The target is a histidine phosphatase family protein from Rhodocyclales, or possibly one domain of it. Its site combines a helix, a neighbouring loop, the end of another helix and a stretch of strand, and the binder is a nanobody.

Target sequence: MNLILWRHAEAIDLGTPVTPGCKRDLERKLTDRGLIQAADTARWLRKHVKRDYRVICSPALRALQTAKAFSDTPEIIEALCPLADASHVLGAINWPQGKDVIVVGHQPWIGRIASLLLSGHEQDWSVKKSSIWWLSHRLRKQESHEKAQTVLRLVLPPDLIG

Starting nanobody: QVQLQESGGGLVQAGGSLRLSCAASGNLSNIIFTGWYRQAPGKEREFVASITKNGGTAYADSVKGRFTISRDNAKNTVYLQMNSLKPEDTAVYYCAVLLIDRSPGFDFYYYWGQGTQVTVSS

Predicted starting complex, target first:
Amino acid sequence: MNLILWRHAEAIDLGTPVTPGCKRDLERKLTDRGLIQAADTARWLRKHVKRDYRVICSPALRALQTAKAFSDTPEIIEALCPLADASHVLGAINWPQGKDVIVVGHQPWIGRIASLLLSGHEQDWSVKKSSIWWLSHRLRKQESHEKAQTVLRLVLPPDLIG
Amino acid sequence: QVQLQESGGGLVQAGGSLRLSCAASGNLSNIIFTGWYRQAPGKEREFVASITKNGGTAYADSVKGRFTISRDNAKNTVYLQMNSLKPEDTAVYYCAVLLIDRSPGFDFYYYWGQGTQVTVSS
Repeated sequence: MNLILWRHAEAIDLGTPVTPGCKRDLERKLTDRGLIQAADTARWLRKHVKRDYRVICSPALRALQTAKAFSDTPEIIEALCPLADASHVLGAINWPQGKDVIVVGHQPWIGRIASLLLSGHEQDWSVKKSSIWWLSHRLRKQESHEKAQTVLRLVLPPDLIG
Repeated sequence: QVQLQESGGGLVQAGGSLRLSCAASGNLSNIIFTGWYRQAPGKEREFVASITKNGGTAYADSVKGRFTISRDNAKNTVYLQMNSLKPEDTAVYYCAVLLIDRSPGFDFYYYWGQGTQVTVSS
């Protein structure tokens, strides 16, 4: 299974704290810079990602706008919300047996998924806005179970794209 | 090793209810999630519901409000209560577990049962 984790691009700051996942937070749009970041990442993905990837995103507007830079019809998944648990996201995508997928979502759960899969522990790893973490894993199948071995293919922030 | 056994499937009329069970045995430490998935004929396997070690739950939009996932830790059993069943819920239902073994290093193990048939007639 190939897993591409994509943190949403730069979004408008409301200037005051809001509860993550509340209506005001979910309605935050990308900035003009965020739209450029998402477009740059999406252009790179179109050159390097094979067809048939499932594209899923958070219900947050900033994640949907980011995903729409790559896909006309991203699937919105409630399990990818701003307050998501890394374990729930893995279950929702059926990791490691699911389809190849691009997941557009949020910190801290993107960094927690990456750290869990690469180090065996959930940690608050830093993930830049609109960056991607491309994880690939090999399965050794037996009758009723599989063992997953994870490989980090690349980490790509949008400022390195151009 | 982990073994999973699904039960509780069967034939039910639309609007009816079923409760699926997933009994787990073996070394169950360090579970990341337990999930229910389903596969209808000619379709790909899809997510239905999941429960984490801490009891957090997630649902597919198509079943939210009709299905409830729960766990009995004393019996090492995860349940899927399916209410208001529709013909489109007809599928083979699979239980699956992702766990991590940190001895030594770390490895992920994904286990699944053989499935239980659910058939909803109109």

Residues are numbered sequentially along each chain, without an antibody numbering scheme. All structures and binding effects here are computed by a predictive model, and none is measured in a laboratory. Each variant is built on the best design so far, called the baseline, and compared with it. Every mutation is in the nanobody.

Problem: What happens with I32L in CDR1 and L98I in CDR3?

Solution: The variant ranks far worse. Residue 32 shifts from target S87 to L116, while residue 98 stays against target W95. Elsewhere, nanobody F33 leaves target L90, and the salt bridge from nanobody E44 to target K99 disappears. Both mutations only move a branch point, suggesting that shape matters at one position or both.

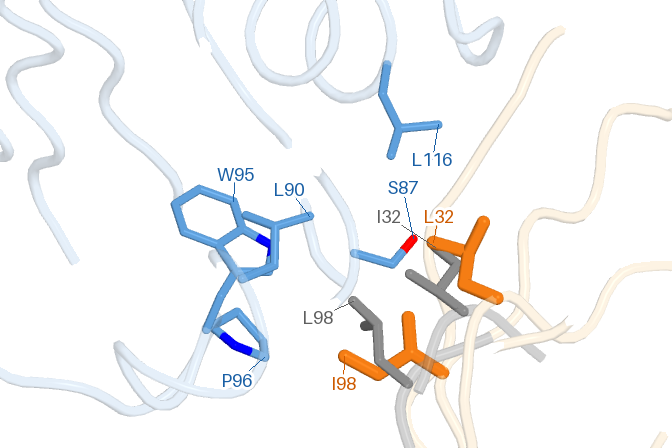
I32L and L98I with target S87, W95 and L116, showing old side chains in gray, new ones in orange and target residues in blue. The close-ups each come from a single predicted structure, whose polar contacts are dashed; the description keeps to bonds found in a majority of the models.

Problem: How do the CDR3 mutations D107I and Y110P fare together?

Solution: The variant ranks better and becomes the baseline. D107 forms a salt bridge with target K147, whereas isoleucine only grazes target A148. Proline keeps the tyrosine's contacts with target P96 and Q97 but gives up hydrogen bonds to N94 and the E146 backbone. Meanwhile, nanobody S50 gains a hydrogen bond to target H88. Proline may stiffen the loop helpfully, though neither mutation can be credited alone.

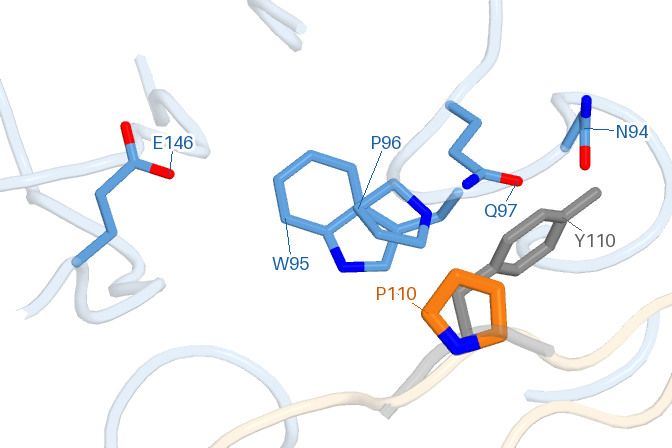
Y110P with target N94, P96, Q97 and E146.

Problem: What does P110R do in CDR3?

Solution: It is predicted to bind more weakly. Arginine hydrogen-bonds to target N94 and the W95 backbone, and restores the backbone bond to E146. However, it leaves Q97, and nanobody W112 loses its hold on target N94 and Q97. The new bonds may not repay that rearrangement.

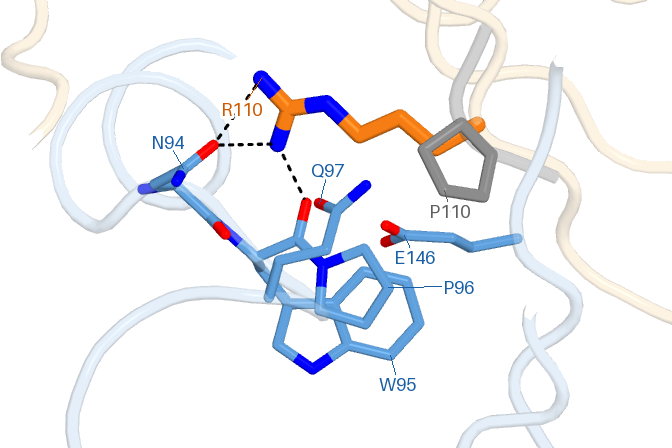
P110R with target N94, W95, P96, Q97 and E146.

Problem: What about the shorter, uncharged asparagine of P110N?

Solution: This variant ranks far worse. Asparagine touches target P96 and forms the E146 backbone bond, but loses proline's contact with Q97. The bond between nanobody S50 and target H88 also goes, hinting that the disturbance spreads across the interface.

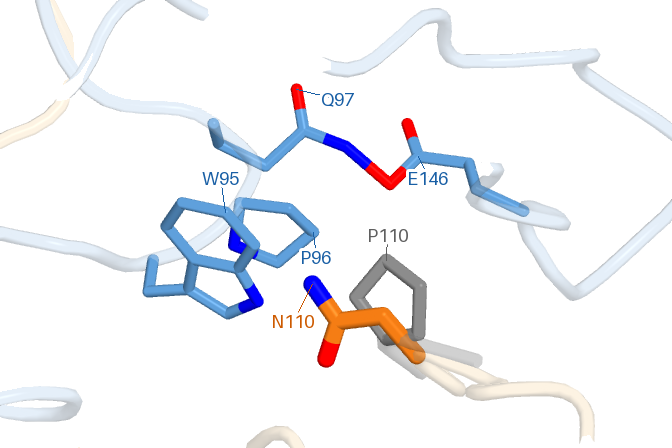
P110N with target P96, Q97 and E146.

Problem: How does F33L in CDR1 work alongside S50V in CDR2?

Solution: The pair ranks worse. F33 rests against target L90 and G91, while leucine meets S87 and L90. Valine still touches target H88 but has no hydroxyl to hydrogen-bond with it. Nanobody I32 also loses target S87 and L116. Either mutation could be responsible.

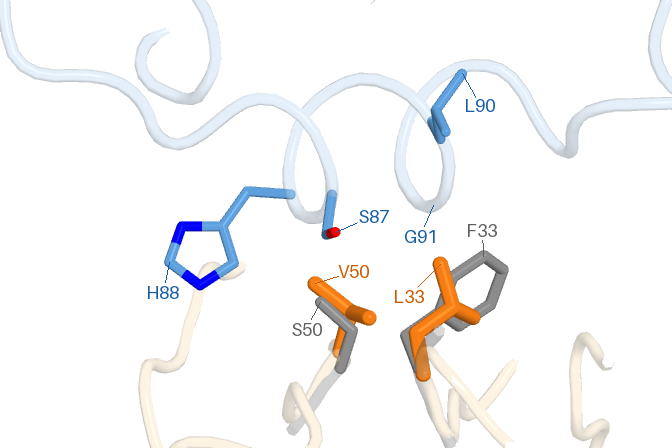
F33L and S50V with target S87, H88, L90 and G91.

Problem: What follows from F108L in CDR3?

Solution: Predicted binding is much weaker. Phenylalanine lies against target L116 and L117, whereas leucine only brushes these and nearby W95, P96 and H137. Both side chains are hydrophobic, so this patch probably needs the size and flat face of the ring.

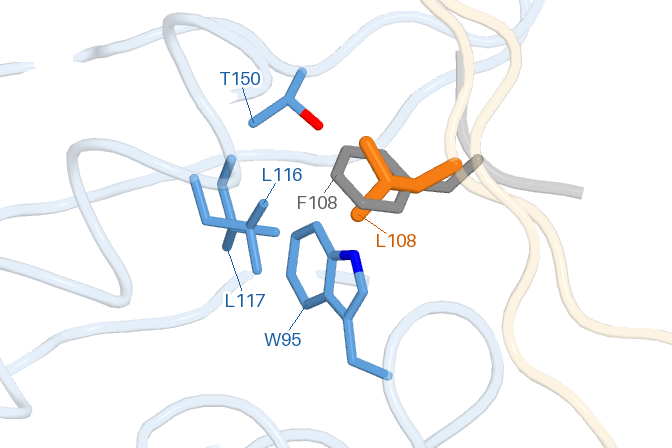
F108L with target W95, L116 and L117.

Problem: What if F33L in CDR1 is paired with L98F in CDR3?

Solution: The variant ranks far worse. In the baseline, F33 covers target L90 and G91, and L98 lightly touches W95 and P96. The model cannot place the variant reliably, so there are no new contacts to explain the result.

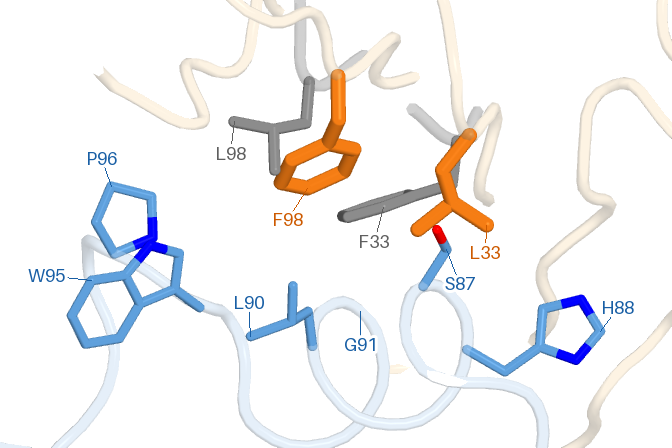
F33L and L98F with target L90, G91, W95 and P96.

Problem: How do the adjacent CDR3 mutations G105F and F106K perform?

Solution: Together they are predicted to bind far more weakly. G105 has no stable partner, and its replacement reaches target Q149. Lysine at 106 keeps target S119 and G120 but loses the phenylalanine's contact with L118. A charge may suit that surface poorly, or the loop may need glycine's flexibility.

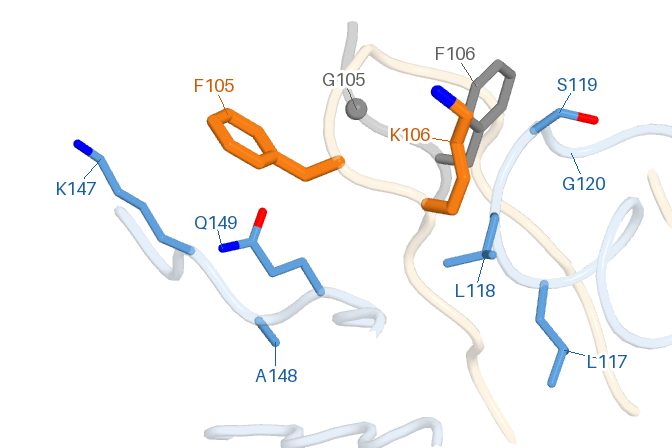
G105F and F106K with target L118, S119, G120 and Q149.

Problem: What is the effect of a negative charge in CDR3, through P110D?

Solution: The variant ranks far worse. Proline sits against target P96 and Q97, but with aspartate the modelled arrangement is too uncertain to read. Repulsion from target E146 is conceivable, although uncharged asparagine also does badly here.

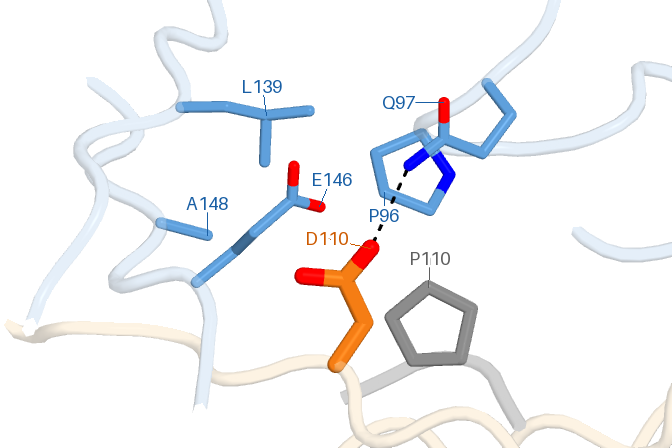
P110D with target P96, Q97 and E146.

Problem: And a small hydroxyl side chain, through P110S?

Solution: It ranks about the same, and the baseline keeps proline. Serine touches target P96 and hydrogen-bonds to Q97 and the E146 backbone, while nanobody F108 regains a backbone bond to target A148. Proline's ring is thus not essential. A compact residue that engages both P96 and Q97 may be enough.

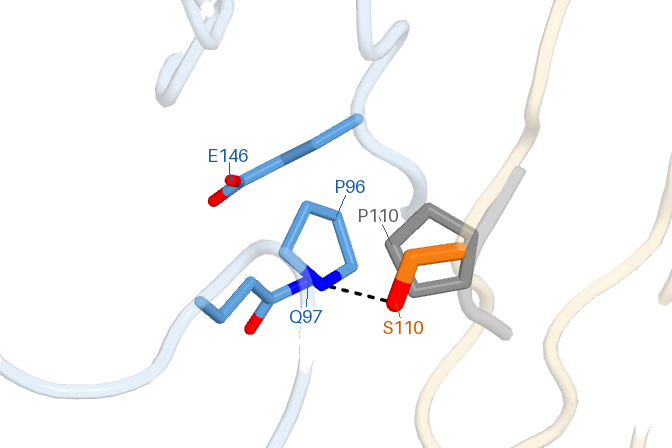
P110S with target P96, Q97 and E146.

Problem: What does G56S change in CDR2?

Solution: This variant is predicted to bind more tightly and becomes the baseline. Glycine reaches target H88 through a backbone hydrogen bond. Serine preserves it and also bonds to H88 through its side chain. Histidine is a good partner for a hydroxyl, and with no other contact changing, this addition is the likely source of the gain.

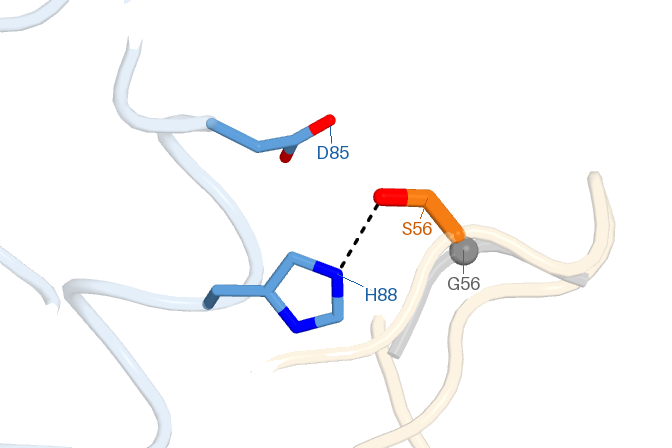
G56S with target D85 and H88.

Problem: What comes of T52I in CDR2 combined with P110R in CDR3?

Solution: The ranking is essentially unchanged, so neither mutation is kept. Isoleucine retains threonine's contact with target H88 and extends to D85. Arginine again trades target Q97 for hydrogen bonds to N94 and the backbones of W95 and E146. Opposing effects could be cancelling.

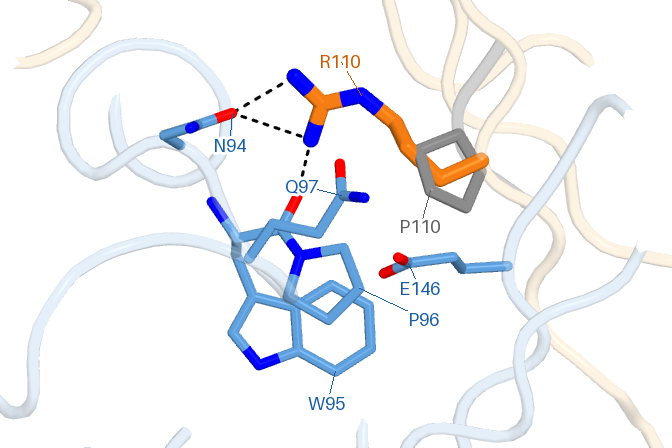
P110R with target N94, W95, P96, Q97 and E146.

Problem: How does P110R fare alone, now that the baseline carries S56?

Solution: It ranks far worse. Arginine bonds to target N94 and the W95 backbone but loses P96 and Q97, and nanobody D61 loses its bond to the target E78 backbone. The contrast with the previous variant suggests that I52 offsets the arginine, though T52I is not tested alone.

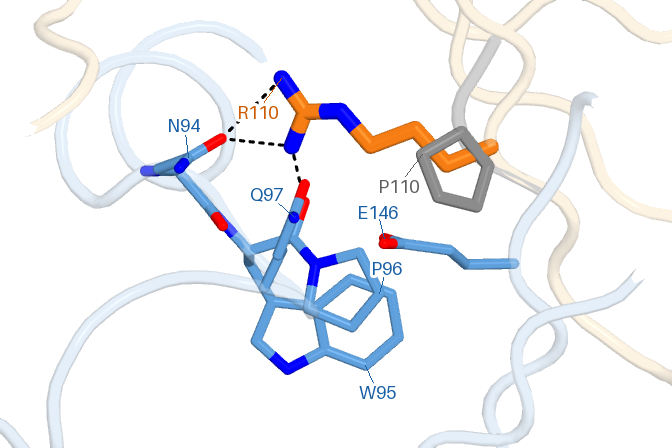
P110R with target N94, W95, P96 and Q97.

Problem: What does T52P do in CDR2?

Solution: The model predicts much weaker binding. Proline touches target H88 as threonine does, and the only listed loss is the bond from nanobody D61 to the target E78 backbone. The contacts explain little, but proline may strain the loop that surrounds H88.

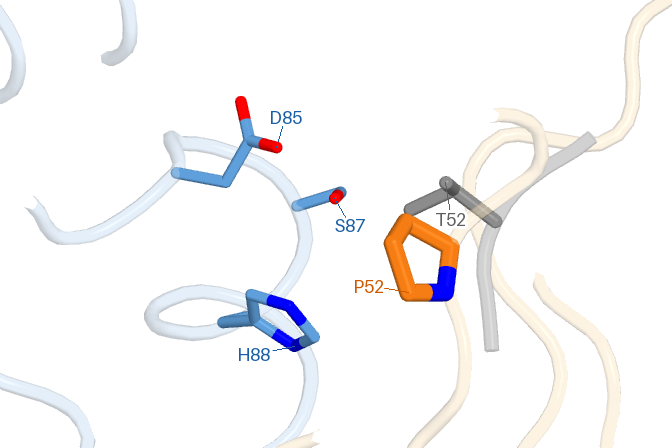
T52P with target D85, S87 and H88.

Problem: What happens when F33Y adds a hydroxyl in CDR1?

Solution: The variant ranks worse. Tyrosine keeps target L90 and G91 and adds a hydrogen bond to the W95 backbone, while nanobody D61 loses contact with target E78. Accommodating the hydroxyl may shift the binder enough to outweigh the new bond.

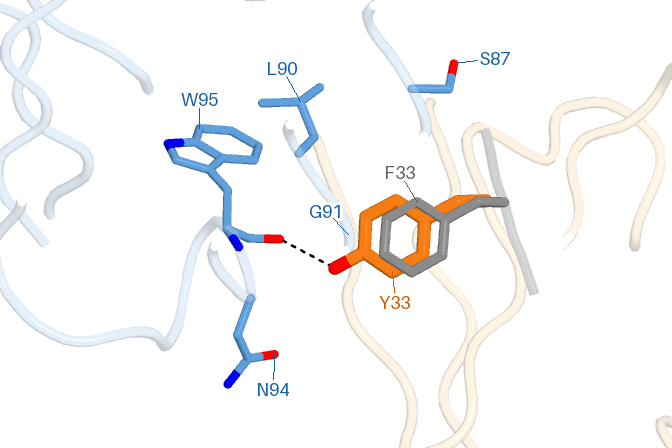
F33Y with target L90, G91 and W95.

The best design overall carries G56S, D107I and Y110P. It ranks far better than the start, and its interface is predicted with confidence.

Final nanobody: QVQLQESGGGLVQAGGSLRLSCAASGNLSNIIFTGWYRQAPGKEREFVASITKNGSTAYADSVKGRFTISRDNAKNTVYLQMNSLKPEDTAVYYCAVLLIDRSPGFIFYPYWGQGTQVTVSS

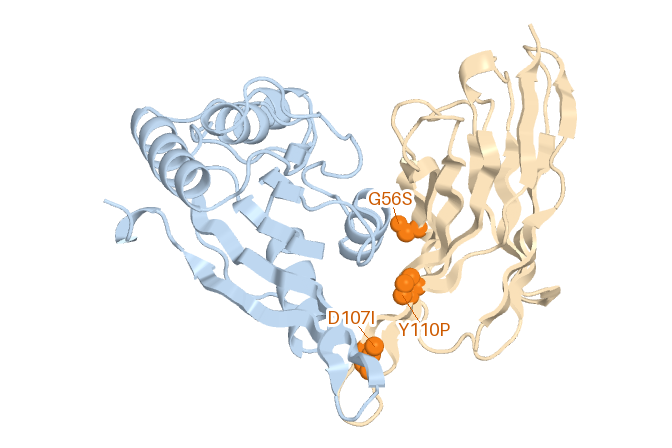
The final complex, with the target in pale blue, the nanobody in pale orange and the side chains of G56S, D107I and Y110P as orange spheres.

Against this target, the predictions favor small hydroxyl side chains around its H88, supplied by nanobody S50, T52 and S56. They favor phenylalanine at nanobody 33 against target L90 and G91, at 108 against L116 and L117, and probably at 106 along L117 to G120. Position 110 does best with compact proline or serine beside target P96 and Q97. The nanobody framework also contributes, with Y37 and F47 at target G91, W112 at N94 and Q97, and E44 paired with K99, though none of these is varied.

The predictions disfavor leucine at 108, tyrosine at 33, proline at 52, and asparagine, aspartate or uncompensated arginine at 110. They also caution against chasing hydrogen bonds for their own sake. The bond that accompanies a clear gain is added without disturbing the existing contacts.